# Shaping a nanobody against a Sphingomonadales ABM domain protein

The starting nanobody meets its target, an ABM domain-containing protein from Sphingomonadales, mainly through two loops. CDR2 lies against helical residues and an adjoining loop, while CDR3 runs along that loop and the following strand. From CDR1, an aspartate pairs with a target arginine.

Target sequence: MAFSFLSRFRIKGECEDEFLALAREMEVLAQQEPGTLHYKFFRLAEPGMFAVHESFVDQQADEAHMAYAHNRPLIARIVDCMDGAYERELLFDLEPHPKG

Starting nanobody: QVQLVESGGGLVQAGGSLRLSCAASGRTSSLDAMGWFRQAQGKEREFVATIDWRYGKKYYTNSVKGRFTISRDDATNTVYLQMNSLKPEDTAIYYCAAIRENGVISPGSPEHYDYWGQGTQVTVSS

Predicted structure:
Amino acid sequence: MAFSFLSRFRIKGECEDEFLALAREMEVLAQQEPGTLHYKFFRLAEPGMFAVHESFVDQQADEAHMAYAHNRPLIARIVDCMDGAYERELLFDLEPHPKG
Amino acid sequence: QVQLVESGGGLVQAGGSLRLSCAASGRTSSLDAMGWFRQAQGKEREFVATIDWRYGKKYYTNSVKGRFTISRDDATNTVYLQMNSLKPEDTAIYYCAAIRENGVISPGSPEHYDYWGQGTQVTVSS
């Protein structure tokens, strides 16, 4: 089962142009990652609010994505552009979840 | 299944420094964030600082920005709070808290923290 999540966050107004450039570069790099299924940023309706949808073949592929040398400085700068905390929501395929 | 143990509290004069430590034990690979709250006598528990595990992003309440620094040691699952330029208003019991994996990172919201320590007293005298 894929490891997928949606993160929502605010970007500091003075950082928005830099963030947009970083986000597009991350999307290009993610296309070259063998374990990354989806990686895309979105603008939300509220000004200054954004989201990223990330989907990996498994959790280890997410760890590899985070560890790539070319990704690390870009991720760090994107996080520095955030105003406040981010919220992350895990996403599951529509098939039934195991229940206890 | 996760225990948090604080240390480093004590008595210090205004303007001084203390370093708090919080060691996590048990199933610690399942934590998404660790941080600090404090409770002064007669007041509600308030957020101080948190660091997340995924990005290392640090969050501070406004009254401690520039004076307190949160940091982590991934190898030992230990979080530190370096408290500089301490004021009598910083006097409180300081609690370590942690968010389990797949939790919501909402630093100022104590209801999102799954594990809590016993607390360590910090007293700042003038």

None of these binders has been made or tested, and all structures and binding effects are predictions. Numbering is sequential along each chain and follows no antibody scheme. Each trial makes two changes to the parent sequence, the best design so far.

## Trial 1

Problem: Binder Tyr55 packs against the target's Met66, Ile75, Val79 and Tyr86, and binder Tyr59 against Gly84 and Ala85. What happens with glycine in place of Tyr55 and glutamine in place of Tyr59?

Solution: The pair is predicted to be very damaging, and no reliable pose emerges. Glycine probably leaves a hydrophobic patch uncovered, though glutamine may contribute.

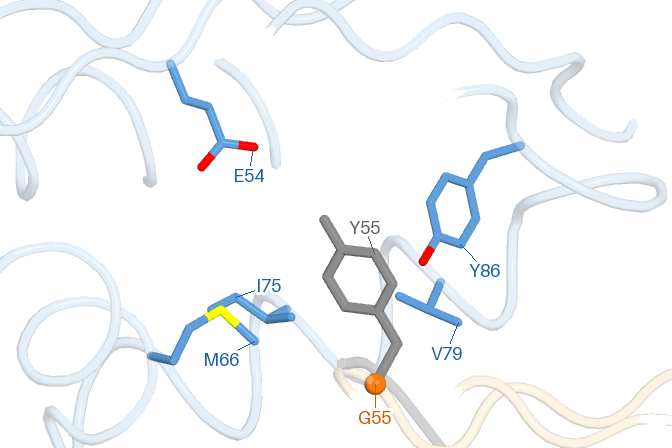
Glycine in place of Tyr55 near target Met66, Ile75, Val79 and Tyr86, laid onto the parent's pose, with the old side chain gray, the new residue orange and target residues blue. The close-ups each come from a single predicted structure, whose polar contacts are dashed; some don't hold up in repeat predictions, and the text doesn't count them.

## Trial 2

Problem: Binder Arg54 forms salt bridges with target Glu54 and Asp62 and rests on Phe5 and Met66, near the like-charged Arg88. Binder Asn102 touches target Leu90. How does tryptophan in place of both Arg54 and Asn102 fare?

Solution: It is far inferior by the score, with no trustworthy placement. Tryptophan cannot form salt bridges, and either bulky ring might crowd the interface.

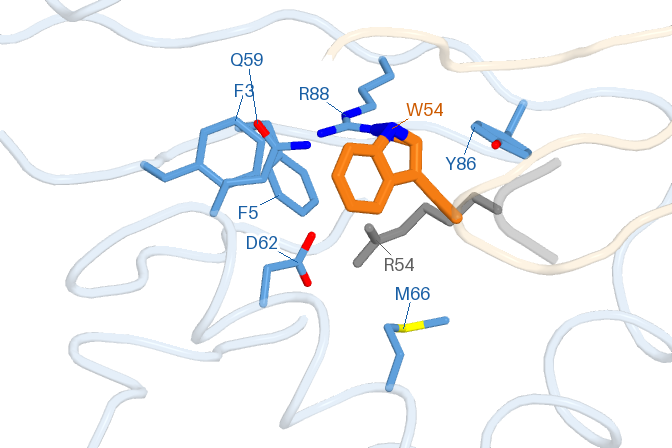
Tryptophan in place of Arg54, with target Phe5, Asp62, Met66 and Arg88.

## Trial 3

Problem: In CDR3, Asn102 contacts target Leu90 and Ile105 contacts target Tyr86. What follows from leucine in place of Asn102 and phenylalanine in place of Ile105?

Solution: Predicted binding is essentially unchanged, and the parent sequence stays. Leu102 still touches Leu90. Phe105 packs on target Tyr86, Glu87 and Arg88 and makes a backbone hydrogen bond with Arg88, yet these added contacts bring no clear gain.

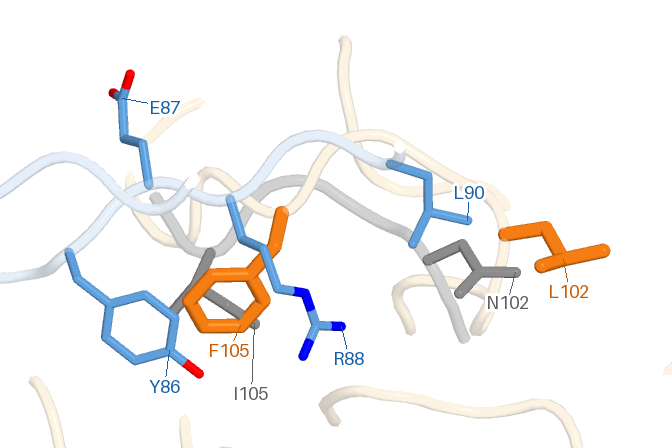
Leucine in place of Asn102 and phenylalanine in place of Ile105, with target Tyr86, Glu87, Arg88 and Leu90.

## Trial 4

Problem: Binder Arg54 pairs with two target acids, and Tyr55 covers the neighboring hydrophobic patch. What is the effect of serine in place of Arg54 and methionine in place of Tyr55?

Solution: The combination is computed to be strongly unfavorable and yields no dependable pose. Serine is short and uncharged, and flexible methionine may be a poor substitute for a flat ring.

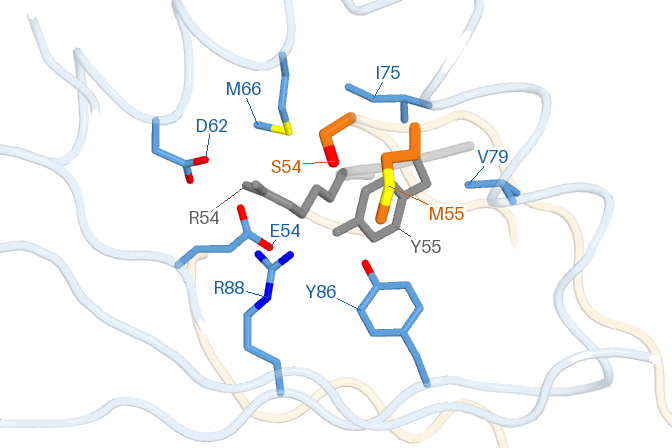
Serine in place of Arg54 and methionine in place of Tyr55, with target Glu54, Asp62, Met66 and Val79.

## Trial 5

Problem: Binder Arg54 touches target Phe5 and Met66 as well as the acids, while Asn102 meets target Leu90. How do tyrosine in place of Arg54 and aspartate in place of Asn102 compare?

Solution: Predicted binding is sharply reduced, and the pose is uncertain. Tyrosine offers the acids no positive charge, while aspartate may bring a charge against nonpolar Leu90.

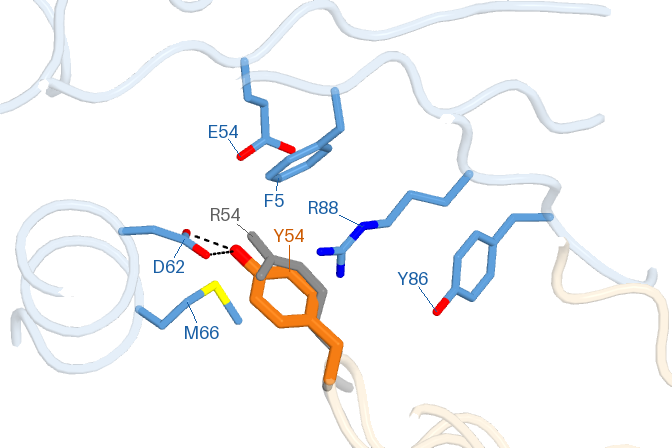
Tyrosine in place of Arg54, with target Phe5, Glu54, Asp62 and Met66.

## Trial 6

Problem: Binder Asn102 and Ile105 lie against target Leu90 and Tyr86, respectively. What about leucine in place of each?

Solution: This variant is inferior by the score. Both leucines keep the old partners; binder Glu101 gains contact with target Leu90, and binder Tyr59 loses target Gly84. Only position 105 differs from trial 3, so phenylalanine seems to suit this background better, perhaps through its contacts with the strand.

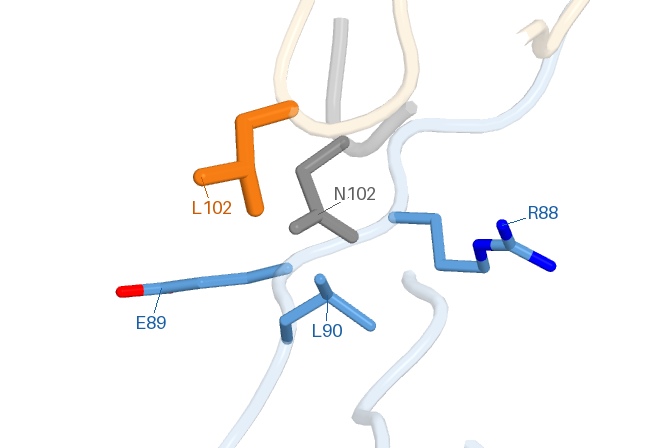
Leucine in place of Asn102 near target Arg88, Glu89 and Leu90, with the parent laid onto the new pose.

## Trial 7

Problem: Binder Tyr59 rests on Gly84 and Ala85 in the target's loop, and Ile105 on target Tyr86. What comes of glycine in place of Tyr59 and valine in place of Ile105?

Solution: The pair is predicted to be advantageous and becomes the parent sequence. Gly59 only grazes Ala85, while Val105 packs on target Arg88 and bonds with it backbone to backbone. Binder Lys57 gains contacts with target Met82 and Gly84, including a hydrogen bond to the Met82 backbone, although binder Asp32 loses its salt bridge to Arg88. Removing the ring may let CDR2 settle closer, but this trial cannot apportion the credit.

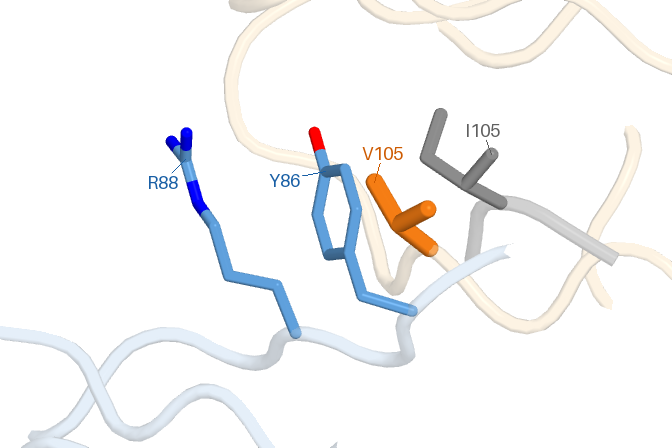
Valine in place of Ile105, with target Tyr86 and Arg88.

## Trial 8

Problem: Binder Lys57 now hydrogen-bonds to the backbone of target Val79 and Met82 and packs on both, plus Gly84 and Tyr86. Asn102 touches target Leu90. How do valine in place of Lys57 and proline in place of Asn102 perform?

Solution: Predicted binding is reduced. Val57 retains much of the packing but neither hydrogen bond, a plausible cost. Pro102 adds target Phe3, Val105 reaches target Tyr86 and the Asp32 salt bridge returns, evidently without compensating.

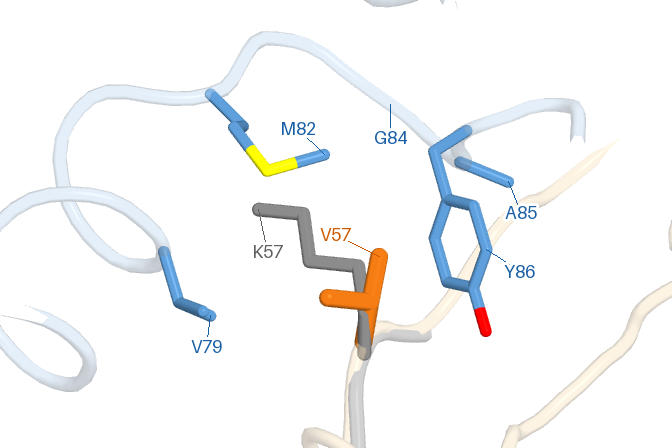
Valine in place of Lys57, with target Val79, Met82, Gly84, Ala85 and Tyr86.

## Trial 9

Problem: Binder Asn102 contacts target Leu90, while Val105 packs on target Arg88 and shares a backbone hydrogen bond with it. What results from leucine in place of both Asn102 and Val105?

Solution: The variant is superior by the score and is carried forward as the parent sequence. Leu102 spans target Phe3 and Leu90, and Leu105 adds Tyr86 while keeping both Arg88 interactions. This design differs from that of trial 6 only by Gly59, so the glycine accounts for the gap between them, perhaps by letting the leucines seat more fully.

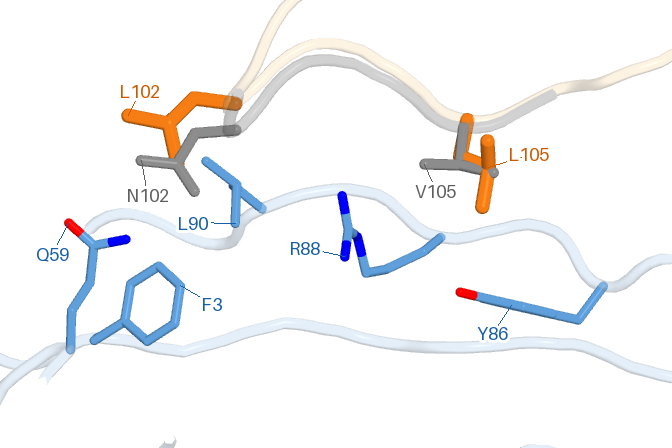
Leucine in place of Asn102 and Val105, with target Phe3, Tyr86, Arg88 and Leu90.

## Trial 10

Problem: Binder Arg54 bridges target Glu54 and Asp62, whereas Val104 just brushes target Arg88. What do lysine in place of Arg54 and alanine in place of Val104 do?

Solution: Together they are predicted to be severely damaging, leaving no credible pose. Lysine keeps the charge but lacks arginine's broad guanidinium group, which may be needed to engage both acids. Alanine's share is unknown.

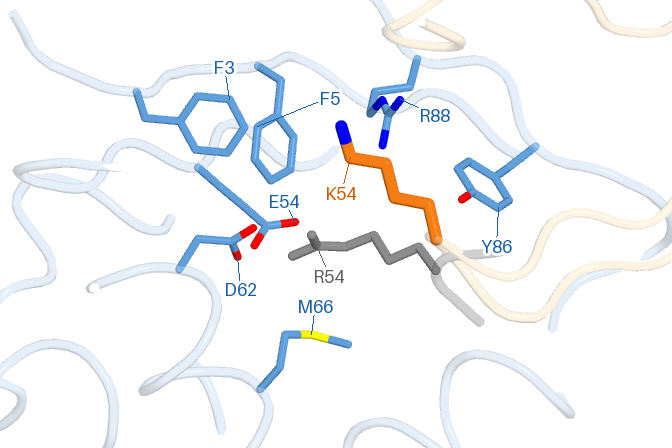
Lysine in place of Arg54 near target Phe5, Glu54, Asp62 and Met66, laid onto the parent's pose.

## Trial 11

Problem: Binder Tyr55 covers target Met66, Ile75, Val79 and Tyr86, and Lys57 bonds to the target backbone nearby. What happens with histidine in place of Tyr55 and tryptophan in place of Lys57?

Solution: Predicted binding is greatly reduced, and the binder cannot be placed reliably. Histidine is smaller and more polar than tyrosine, and tryptophan is unlikely to reproduce lysine's two hydrogen bonds.

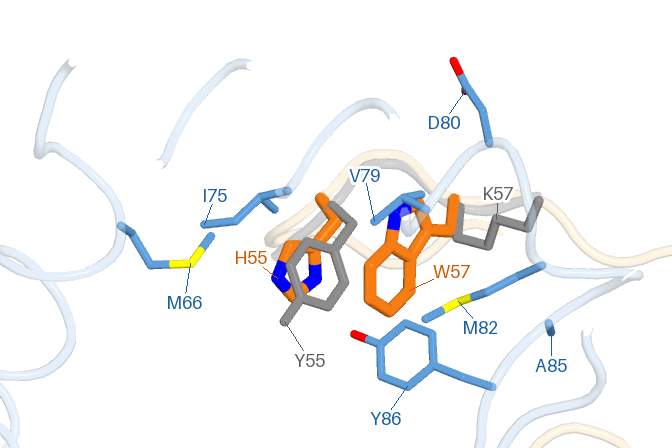
Histidine in place of Tyr55 and tryptophan in place of Lys57 near target Met66, Ile75, Val79 and Met82, laid onto the parent's pose.

## Trial 12

Problem: Binder Gly103 and Val104 have only glancing contact with target Arg88. How do glutamate in place of Gly103 and glutamine in place of Val104 fare?

Solution: They are computed to be highly unfavorable. Glu103 makes a backbone hydrogen bond with target Leu90, and Gln104 skims target Arg88 and Glu89. These contacts do not explain the drop; perhaps the loop's shape depends on glycine.

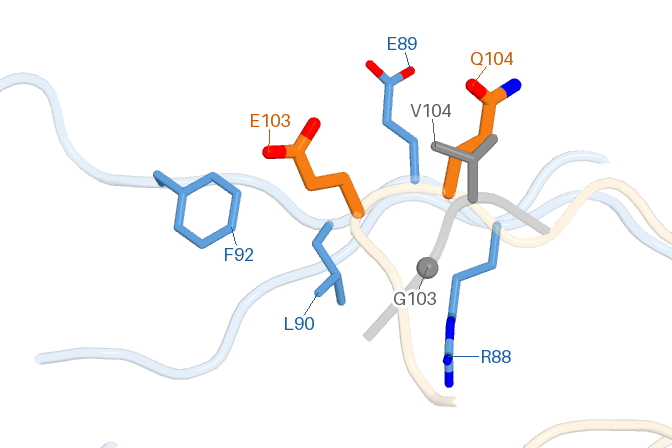
Glutamate in place of Gly103 and glutamine in place of Val104, with target Arg88, Glu89 and Leu90.

## Trial 13

Problem: Binder Asp52 hydrogen-bonds to target Tyr86 and packs against it, and Pro107 rests on target Ala85. What follows from histidine in place of Asp52 and methionine in place of Pro107?

Solution: The result is far inferior by the score, without a convincing pose. Histidine may disrupt the hydrogen bond, and losing proline may loosen CDR3.

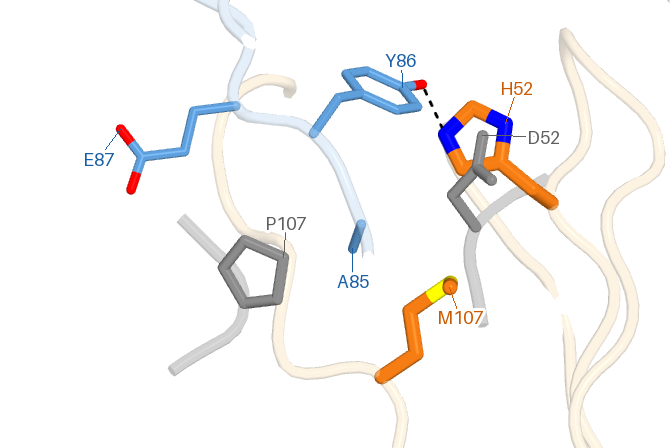
Histidine in place of Asp52 and methionine in place of Pro107, with target Ala85, Tyr86 and Glu87.

## Trial 14

Problem: Binder Arg54 engages target Phe5, Glu54, Asp62 and Met66, while Gly59 scarcely meets target Ala85. What is the effect of lysine in place of Arg54 and asparagine in place of Gly59?

Solution: This pair is predicted to be very damaging. Lys54 keeps Asp62 and Met66 but loses Glu54 and Phe5, suggesting that charge alone is insufficient. Asn59 packs on Ala85 and bonds to its backbone, while binder Lys57 loses target Gly84, so either change could contribute.

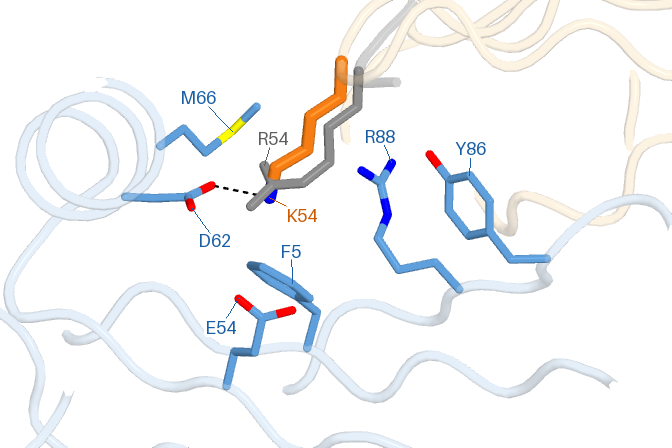
Lysine in place of Arg54, with target Phe5, Glu54, Asp62 and Met66.

## Trial 15

Problem: Binder Arg54 holds the target's two acids, and Tyr55 its adjacent nonpolar patch. What comes of lysine in place of Arg54 and asparagine in place of Tyr55?

Solution: Predicted binding is steeply reduced, with no well-defined pose. Small, polar asparagine probably suits the patch poorly, compounding any cost of lysine.

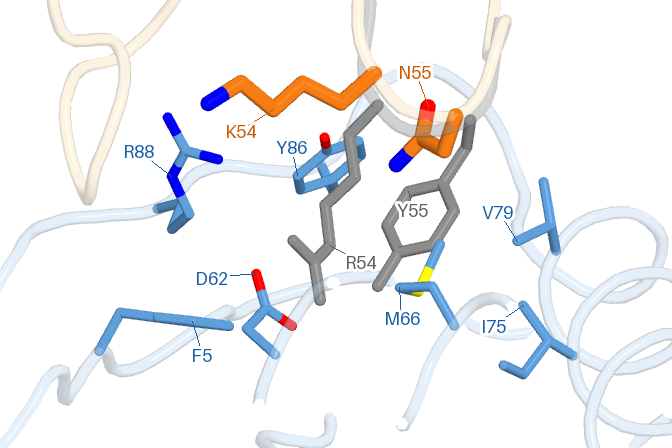
Lysine in place of Arg54 and asparagine in place of Tyr55 near target Asp62, Met66, Ile75 and Val79, laid onto the parent's pose.

## Trial 16

Problem: Binder Arg54, with its salt bridges, and Tyr55 both lean on target Met66. How do asparagine in place of Arg54 and leucine in place of Tyr55 compare?

Solution: The variant is computed to be strongly unfavorable, and its placement is unresolved. Asparagine removes the charge, and leucine, though hydrophobic, may cover too little of the patch.

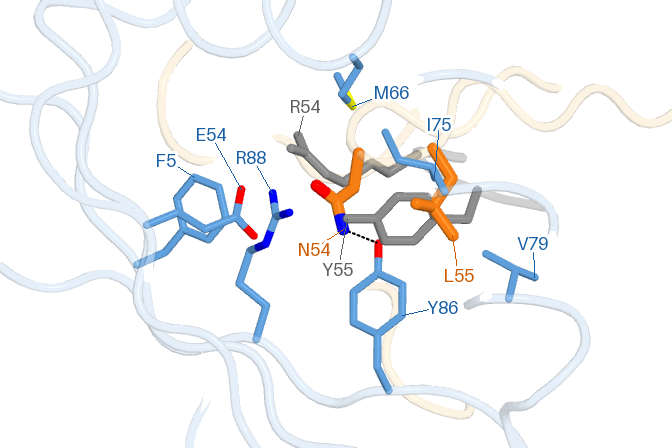
Asparagine in place of Arg54 and leucine in place of Tyr55, with target Glu54, Met66, Ile75 and Val79.

## What the target wants

The best design comes from trial 9, with glycine in place of Tyr59 and leucine in place of Asn102 and Ile105. It is far superior to the start by the score, and its interface is predicted with moderate confidence.

Final nanobody: QVQLVESGGGLVQAGGSLRLSCAASGRTSSLDAMGWFRQAQGKEREFVATIDWRYGKKGYTNSVKGRFTISRDDATNTVYLQMNSLKPEDTAIYYCAAIRELGVLSPGSPEHYDYWGQGTQVTVSS

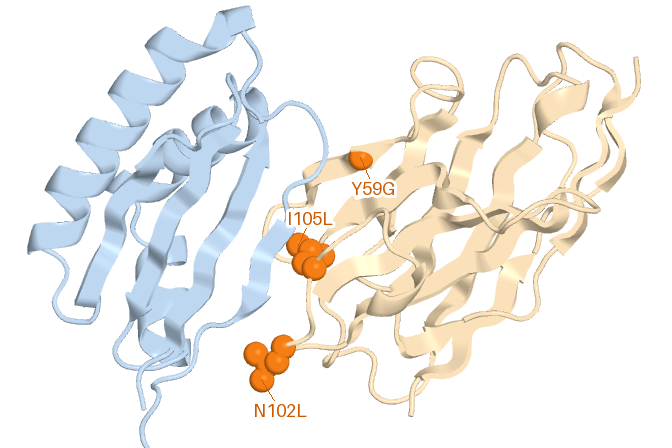
The final complex, with the target pale blue, the binder pale orange and side chains that differ from the start as orange spheres.

In CDR2, the predictions favor arginine at 54 to bridge target Glu54 and Asp62, and tyrosine at 55 to cover target Met66, Ile75, Val79 and Tyr86. Every variant replacing either is predicted to be much worse, though neither is changed alone. They also favor keeping Asp52 for its hydrogen bond to target Tyr86, Lys57 for its reach to the target backbone, and glycine at 59.

With that glycine present, the predictions favor leucines in CDR3: at 102 against target Phe3 and Leu90, and at 105 against Tyr86 and Arg88, with a backbone hydrogen bond to the latter. The final model also pairs binder Asp32 with target Arg88, Ser106 with Glu87 and Pro107 with Ala85.

The predictions argue against treating lysine as equivalent to arginine at 54, restoring tyrosine at 59, or putting large polar residues at both 103 and 104. They also warn against judging a change by its added contacts alone, since the same leucines fare differently in different backgrounds.